Mutational trials of an antibody Fv against beta-mammal toxin Css4

Target, beta-mammal toxin Css4 (residues unprefixed): MNSLLMITACLALVGTVWAKEGYLVNSYTGCKFECFKLGDNDYCLRECRQQYGKGSGGYCYAFGCWCTHLYEQAVVWPLPNKTCNGK

Starting Fv (heavy chain H:, light chain L:, each numbered sequentially): VH: QVQLVQSGAEVKKPGASVKVSCKASGYTSTDADINWVRQAPGQGLEWMGEIYIDNGYTYYDEKFQGRVTMTRDTSISTAYMELSRLRSDDTAVYYCARSEYEDQGAIKYWGQGTTVTVSS VL: DIQMTQSPSFLSASVGDRVTITCRASQSIFNLLAWYQQKPEKAPKRLIYKASTLDSGVPSRFSGSGSGTEFTLTISSLQPEDFATYYCQQAFGLQSTFGQGTKLEIK

Computed backbone of the complex, before any changes:
């Protein structure tokens, strides 16, 4: 009883502190948005904000646009039912 | 806490330009934007645009595109908004306002406002 | 642009009343909505962000609810210091927009 309540409380606190992040995904193709200038990247920042809202951050990580500070329901790569061009 | 202190009131003639400054103090991260919002007498809040503190990129409301320039100088923690070709209907209080990525873009801190009066 | 329609524009109520102000967005903004209070000749003050998260120092009589396109600010028991104009702000679109405001007057 007490251990389960403690675990639930800890998970709730962790969940409320952590903002969602992930690779920007094209919902039609299932592919990540590619980028080549690693780190600070104006294209990634603009595209992340376009899809996820004006409070989002974005940068180039491992040649894909990585979006930060996302709202909880944001859909990021990989899509649950679609792979990039390969089905 | 973060505080935003704006430059003083301005009186301008039609056709002139005005440049308002907004100095931030207190601990601040670069994961934030400075928004500019104006309020004409007896009217509501009107968002004009923003500048990204991280890289200096700007995004302007279409209404002000071509007349407004937003800049920042990170070495003195100061943002600027310049509005050109002033008209009498630009008479308003101009606010700088900080929104943080942590709050997902909701404005959190407001400057005290700068009254700009445009009259002939 | 995302249009924000705020209602009512004016509201007259007595101390102790429950007050409800509504904002509607022209498209989904998820929970990316904030509420502000502005007193005469003062800058706005944020009350709520992410639709329902109360800022520190804001009295618990203020609450927010909603998601998607419809949002509500509630004052559970109106106090004399709550006489002000209230604005919502959507923080999803690249061009942020405010509702037109609700002026709350005490009877």
């Amino acid at each position: 009883m007490n251990s389960l309540l403690m675990i639930t409380a800890c998970l709730a606190l962790v969940g409320t502190v952590w903002a969602k992040e992930g690779y920007l995904v094209n919902s039609y193709t299932g592919c990540k948005f590619e980028c080549f200038k690693l780190g600070d990247n104006d294209y990634c920042l603009r595209e992340c904000r376009q899809q996820y809202g004006k409070g989002s951050g974005g940068y180039c990580y491992a040649f894909g646009c990585w979006c930060t500070h996302l709202y909880e329901q944001a859909v990021v790569w990989p899509l649950p039912n679609k792979t990039c061009n390969g089905k | 806490q973060v505080q935003l202190v704006q430059s003083g009131a301005e009186v301008k003639k039609p056709g002139a330009s005005v440049k308002v400054s907004c100095k931030a103090s207190g601990y601040t991260s670069t994961d934030a934007d400075i928004n500019w919002v104006r309020q004409a007498p007896g009217q509501g809040l009107e968002w004009m645009g923003e500048i990204y503190i991280d890289n200096g990129y700007t995004y302007y409301d279409e209404k002000f595109q071509g007349r407004v320039t937003m800049t920042r100088d990170t070495s003195i923690s100061t943002a600027y908004m310049e509005l050109s070709r002033l008209r009498s209907d630009d008479t308003a209080v101009y606010y700088c306002a900080r929104s943080e990525y942590e709050d997902q873009g909701a404005i959190k801190y407001w400057g005290q406002g700068t009254t700009v009066t445009v009259s002939s | 642009d995302i249009q924000m329609t705020q209602s009512p524009s004016f509201l007259s109520a007595s101390v102790g009343d429950r007050v409800t102000i509504t904002c509607r967005a022209s498209q989904s903004i998820f929970n990316l909505l904030a509420w502000y209070q502005q007193k005469p000749e003062k800058a706005p003050k944020r009350l709520i962000y992410k639709a329902s998260t109360l800022d520190s120092g804001v009295p618990s009589r203020f609450s927010g609810s909603g998601s998607g396109t419809e949002f509500t600010l509630t004052i559970s028991s109106l106090q004399p210091e709550d006489f002000a104009t209230y604005y919502c702000q959507q923080a999803f679109g690249l061009q942020s927009t405010f509702g037109q405001g609700t002026k709350l007057e005490i009877k």

All structures and effects described here were predicted computationally, and none was tested by experiment.

Trial 1. H:N55->S/H:Y101->W/H:Q104->G was applied to the starting design, the initial baseline. H:N55 had hydrogen-bonded to D42, and H:Q104 to the L70 backbone, while H:Y101 had hydrogen-bonded to R49 and rested against R49, G57 and H69. The predicted effect was positive, and the variant became the baseline. H:S55 kept the D42 bond, H:W101 lay across G55, G57 and H69, and H:G104 only grazed G55. Elsewhere, H:D31 reached H69, L:A91 gained a backbone hydrogen bond with K54, and H:D54 no longer sat near the like-charged D40. A broad indole may suit the backbone left exposed by target glycines, but the three contributions were not separated.

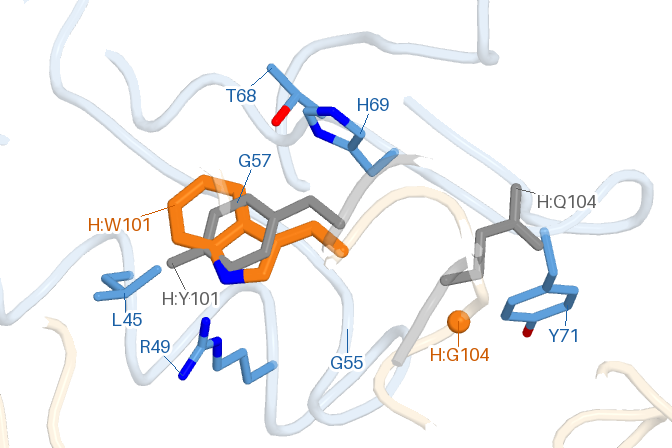
H:Y101->W/H:Q104->G near R49, G55, G57, H69 and Y71, with old side chains in gray, new ones in orange and target residues in blue. Each close-up shows one of several predicted models, with close polar atoms joined by dashes; the description keeps to bonds found in a majority of the models.

Trial 2. H:D33->W replaced a CDR-H1 aspartate that formed a salt bridge with R49. The variant was predicted to bind worse and was dropped. The tryptophan lay against L45 and R49, while the contacts of H:D31 with H69, H:N35 with K54 and H:Y57 with R46 disappeared. Added nonpolar surface probably could not make up for the lost charge pair.

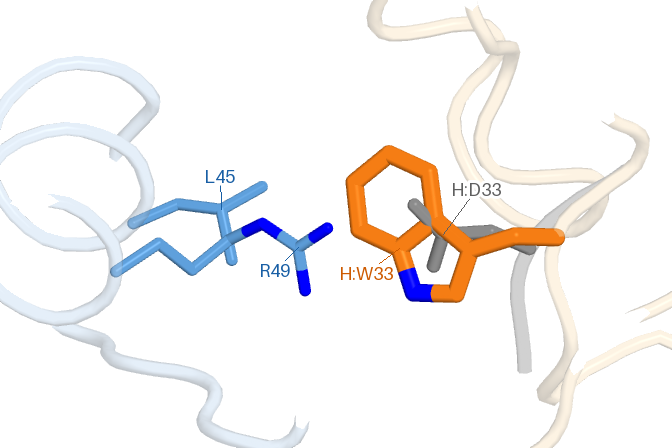
H:D33->W beside target residues L45 and R49.

Trial 3. H:E102->Y altered a CDR-H3 glutamate that had only marginal contact with H69. The predicted effect was negative, so the baseline stood. The tyrosine reached V17, A19 and H69, and these added contacts did not explain the result.

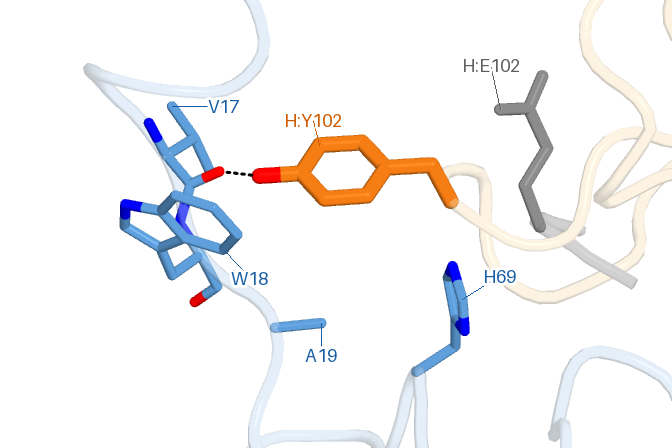
H:E102->Y with target residues V17, W18, A19 and H69.

Trial 4. L:F30->R exchanged a CDR-L1 phenylalanine that rested on Y71. This variant was predicted to bind better and was carried forward. The arginine stayed against Y71 and added a hydrogen bond to the Y52 backbone. L:L94 gained contact with R46, although L:F92 loosened from Y52 and G53, and H:N35 lost its bond to K54. The benefit plausibly came from a side chain able both to lie along a ring and to donate a hydrogen bond.

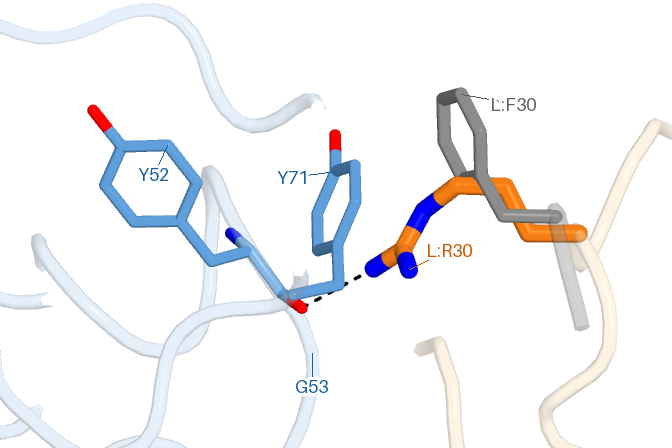
L:F30->R near target residues Y52, G53 and Y71.

Trial 5. H:D33->K/L:G93->Y changed a salt-bridge partner of R49 and a CDR-L3 glycine that brushed K54. The predicted effect was strongly negative, and neither mutation was kept. The complex could not be modelled reliably, leaving the new contacts unknown. A lysine facing R49 would be expected to turn attraction into repulsion, though the bulky tyrosine may also have contributed.

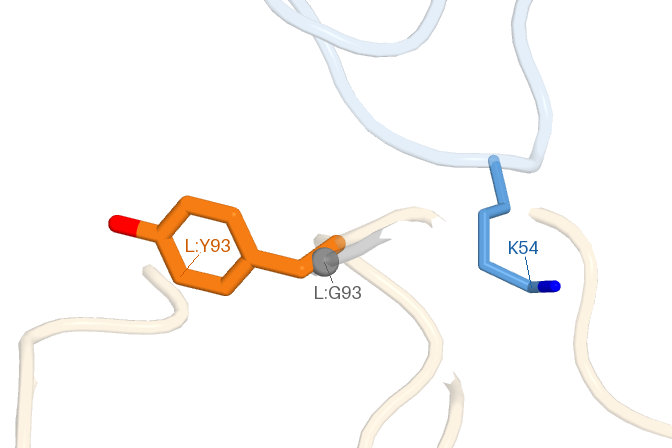
L:G93->Y beside K54, with the variant superimposed on the baseline pose.

Trial 6. H:D33->E/L:F92->E/L:L94->D involved both chains. H:D33 had paired with R49, and L:F92 had lightly touched R49, G53 and K54. L:L94 had lain against R46, R49 and Q50, with a backbone hydrogen bond to K54. The variant was predicted to bind far worse and was discarded. No dependable binding geometry emerged. Although this target patch is basic, the acids may have removed useful nonpolar surface or crowded negative charge around the existing salt bridges.

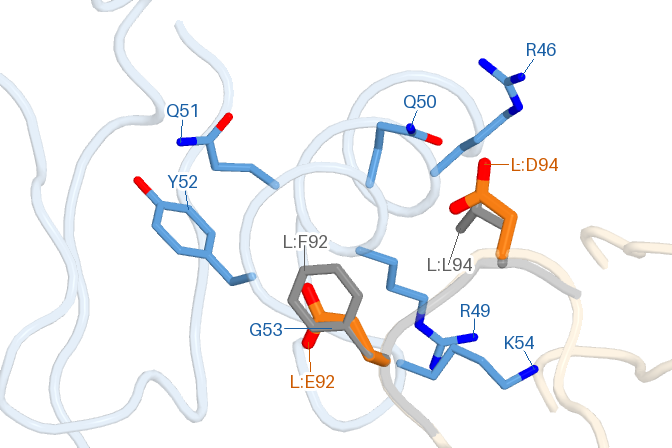
L:F92->E/L:L94->D overlaid on the baseline pose, near R46, R49, Q50, Y52 and K54.

Trial 7. H:W101->Y/L:R30->F/L:A91->Q combined two reversions with a CDR-L3 mutation. H:W101 had covered G55, G57 and H69, L:R30 had engaged Y71 and the Y52 backbone, and L:A91 had shared a backbone hydrogen bond with K54. The predicted effect was large and negative, leaving the baseline unchanged. H:Y101 kept the tryptophan's partners and added L45 and S56, and L:Q91 retained the K54 bond. L:F30 touched Y71 without the Y52 bond, while H:D31 lost its packing against H69 and H:Y57 withdrew from D42 and L45. Reversing trial 4 probably accounted for part of the decline.

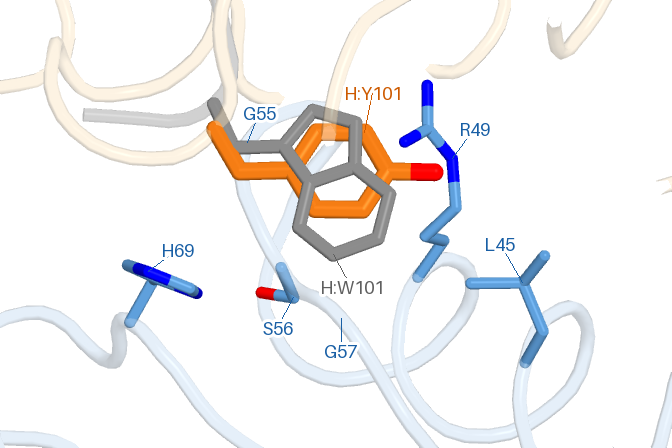
H:W101->Y among target residues L45, R49, G55, S56, G57 and H69.

Trial 8. H:S55->Y/H:G104->Y/L:A91->Q enlarged three small residues. H:S55 had hydrogen-bonded to D42, H:G104 had skimmed K54 and G55, and L:A91 had bonded to the K54 backbone. Predicted to bind much worse, the variant was set aside. H:Y55 kept the D42 bond, added one to the N41 backbone and contacted D40 and L45. H:Y104 scarcely reached G55, L:Q91 preserved its backbone bond, and H:D31 lost its packing against H69. The contacts offered no clear explanation for so large a decline.

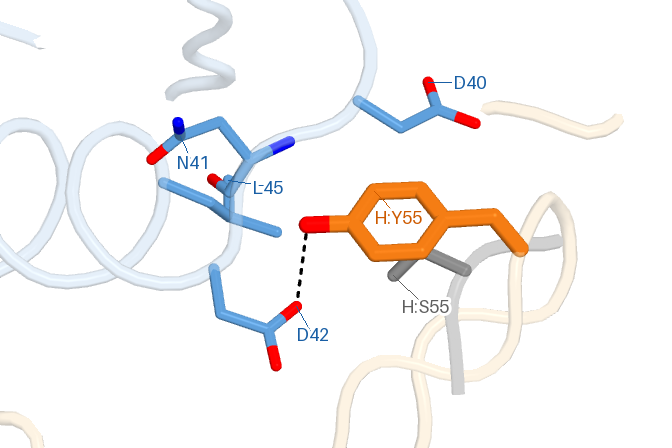
H:S55->Y with target residues D40, N41, D42 and L45.

Trial 9. H:W101->Y/L:R30->N/L:A91->N replaced the indole over G55, G57 and H69, the arginine at Y52 and Y71, and the alanine bonded to the K54 backbone. A strongly negative effect was predicted, and the baseline was retained. The Fv could not be placed on the target with confidence. Reduced packing at H:101 and L:30, or a poorly accommodated amide at L:91, might have been responsible.

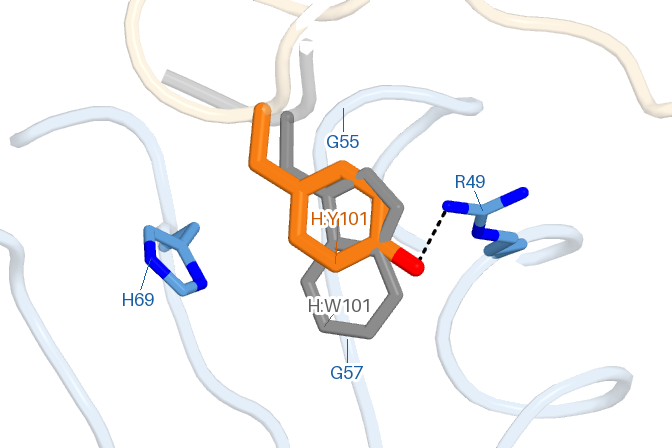
H:W101->Y near target residues R49, G55, G57 and H69.

Trial 10. H:E50->Q/L:L94->Y altered a CDR-H2 glutamate that formed salt bridges with both R49 and K54, and the leucine that met R46, R49, Q50 and K54. The variant was predicted to bind far worse and was not kept. Its pose was too uncertain to assign contacts. Neutralizing an acid that served two basic residues was a likely cost, but it could not be separated from that of the larger side chain at L:94.

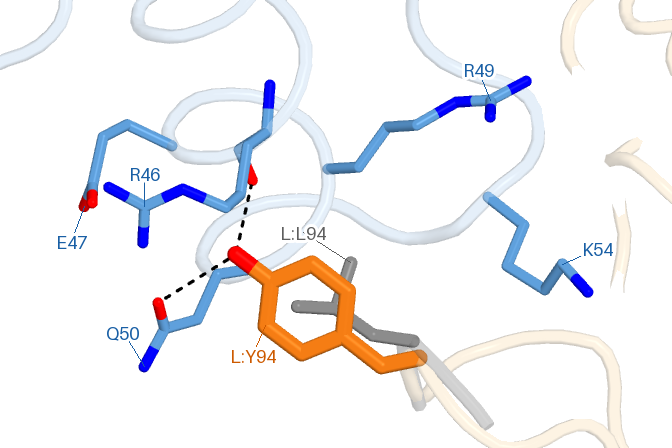
L:L94->Y with target residues R46, E47, R49, Q50 and K54.

Trial 11. L:Q95->P changed a CDR-L3 residue that had no persistent contact with the target. The predicted effect was strongly negative, and glutamine stayed. Proline likewise made no lasting contact, but H:W101 lost G57, L:R30 lost its Y52 bond and L:L94 lost R46, while H:N35 and H:S99 gained hydrogen bonds to K54. Proline restricts backbone geometry, so it may have reshaped the loop and shifted the interface indirectly.

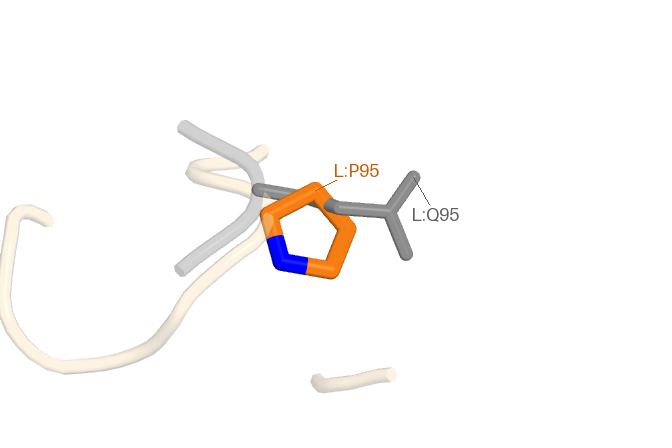
L:Q95->P, with no target residue near enough to be drawn.

Trial 12. H:G105->S added a small side chain to a CDR-H3 glycine in glancing contact with K54 and G55. This variant was predicted to bind much worse and was dropped. The serine lay against K54 and hydrogen-bonded to its backbone. However, L:A91 lost its own bond to K54, H:W101 traded G55 for R49, and H:D54 again approached D40. Glycine probably left the room that K54 needed to sit against CDR-L3.

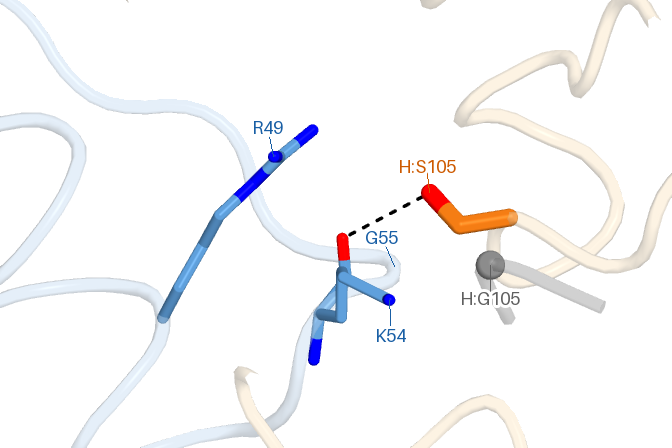
H:G105->S beside target residues R49, K54 and G55.

Trial 13. H:D31->H/H:G105->Q replaced an aspartate that touched and hydrogen-bonded to H69, along with the glycine bordering K54 and G55. A large negative effect was predicted, so the baseline did not change. No reliable complex was obtained. Crowding by glutamine at H:105 would agree with trial 12, although loss of the H69 bond could also have mattered.

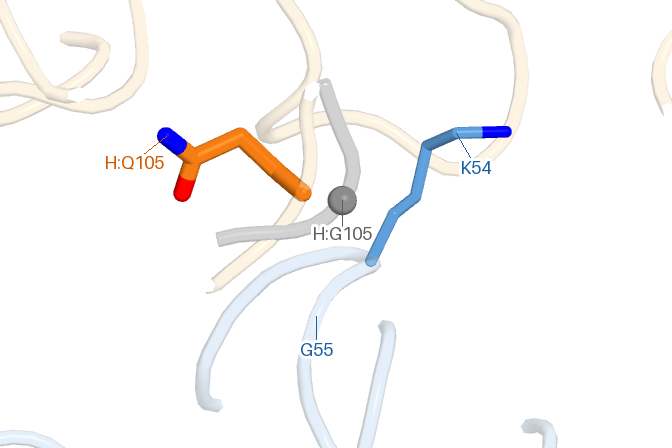
H:G105->Q near K54 and G55, with the variant placed on the baseline pose.

Trial 14. L:R30->P/L:A91->L exchanged the arginine that engaged Y71 and the Y52 backbone, and the alanine bonded to the K54 backbone. The variant was predicted to bind better, and both mutations entered the baseline. L:P30 rested on Y71 without the Y52 bond, and L:L91 kept the K54 bond. Framework residue H:W47 now met K54 and L:F92 settled back against Y52, while L:L94 lost R46. Leucine may have improved nonpolar packing near K54, though neither mutation was tried alone. Its acceptance suggested that any cost of glutamine or asparagine at L:91 lay in polarity more than size.

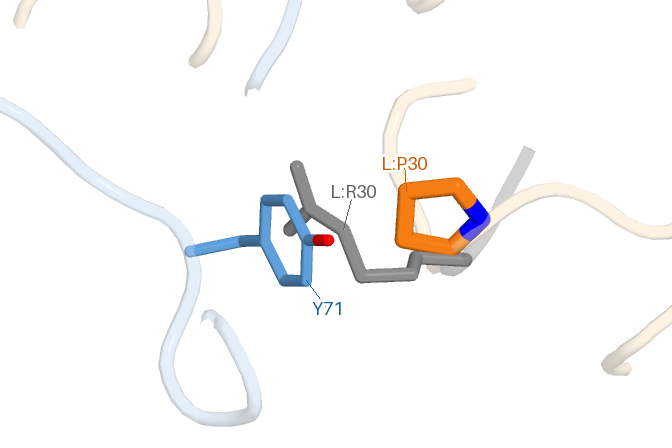
L:R30->P beside Y71, with the earlier binder superimposed on the variant's pose.

Trial 15. H:G104->Q/L:P30->Y/L:F92->L changed a glycine that grazed G55, the proline on Y71 and the phenylalanine on Y52. The predicted effect was negative, and the mutations were not adopted. H:Q104 and L:Y30 both lay against Y71, whereas L:L92 made only faint contact with R49 and the stretch from Q51 to K54. Weaker packing at Y52 was one plausible cause.

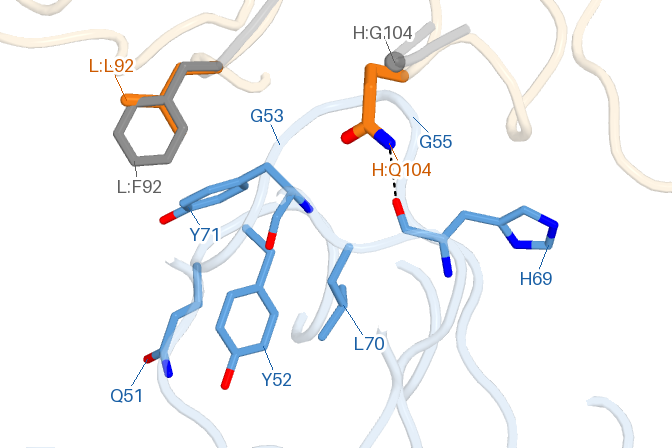
H:G104->Q/L:F92->L near target residues Y52, G53, G55, H69 and Y71.

Trial 16. H:W101->Y/L:L94->W replaced the tryptophan over G55, G57 and H69, and the leucine that contacted R49 and Q50 and made a backbone hydrogen bond to K54. The variant was predicted to bind far worse, and the baseline was kept. H:Y101 retained those three partners and added S56, but L:W94 held only Q50. H:S55 also lost its D42 bond, and H:D54 moved near D40. Tryptophan may have been too large for L:94, although every variant that restored H:Y101 had also fared poorly.

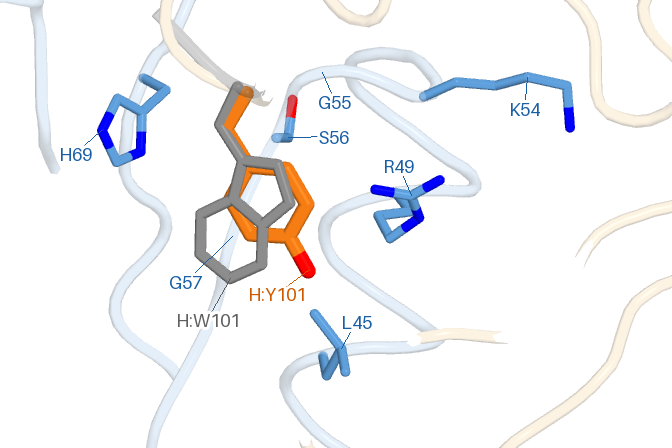
H:W101->Y with target residues R49, K54, G55, S56, G57 and H69.

The best design overall came from trial 14 and was predicted to bind far better than the starting Fv. It carried H:N55->S/H:Y101->W/H:Q104->G/L:F30->P/L:A91->L, and its interface was modelled with confidence.

Final Fv: VH: QVQLVQSGAEVKKPGASVKVSCKASGYTSTDADINWVRQAPGQGLEWMGEIYIDSGYTYYDEKFQGRVTMTRDTSISTAYMELSRLRSDDTAVYYCARSEWEDGGAIKYWGQGTTVTVSS VL: DIQMTQSPSFLSASVGDRVTITCRASQSIPNLLAWYQQKPEKAPKRLIYKASTLDSGVPSRFSGSGSGTEFTLTISSLQPEDFATYYCQQLFGLQSTFGQGTKLEIK

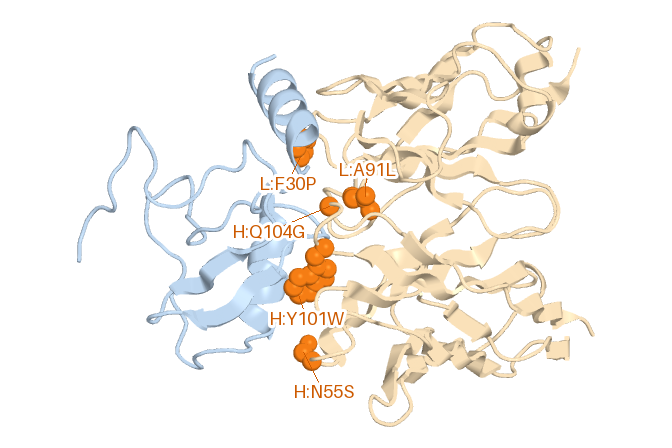
The whole final complex, with the target in pale blue, the Fv in pale orange and side chains that differ from the start as orange spheres.

The predictions favored a binder organized around target residues R49 and K54. Aspartate at H:33 and glutamate at H:50 supplied the opposing charges, while L:91 and L:94 held K54 through backbone hydrogen bonds, with H:W47 and L:S96 alongside. Around this center, the preferred combination was largely nonpolar: tryptophan at H:101 over G55, G57 and H69, leucines at L:91 and L:94, phenylalanine at L:92 against Y52, and the CDR-H2 tyrosines along the helix bearing D42, L45 and R46. Short polar residues at H:31 and H:55 bonded to H69 and D42, respectively. At L:30, facing Y71, arginine was favored over phenylalanine, and proline served well when paired with L:L91.

The predictions argued against trading the H:33 salt bridge for bulk, adding a side chain at H:105, or placing proline at L:95 or tyrosine at H:102. Neutralizing H:50, amides at L:91, and acidic or aromatic residues at L:94 were also disfavored, though only in combination with other mutations. Preserving the fit around R49 and K54 appeared to matter more than adding contacts.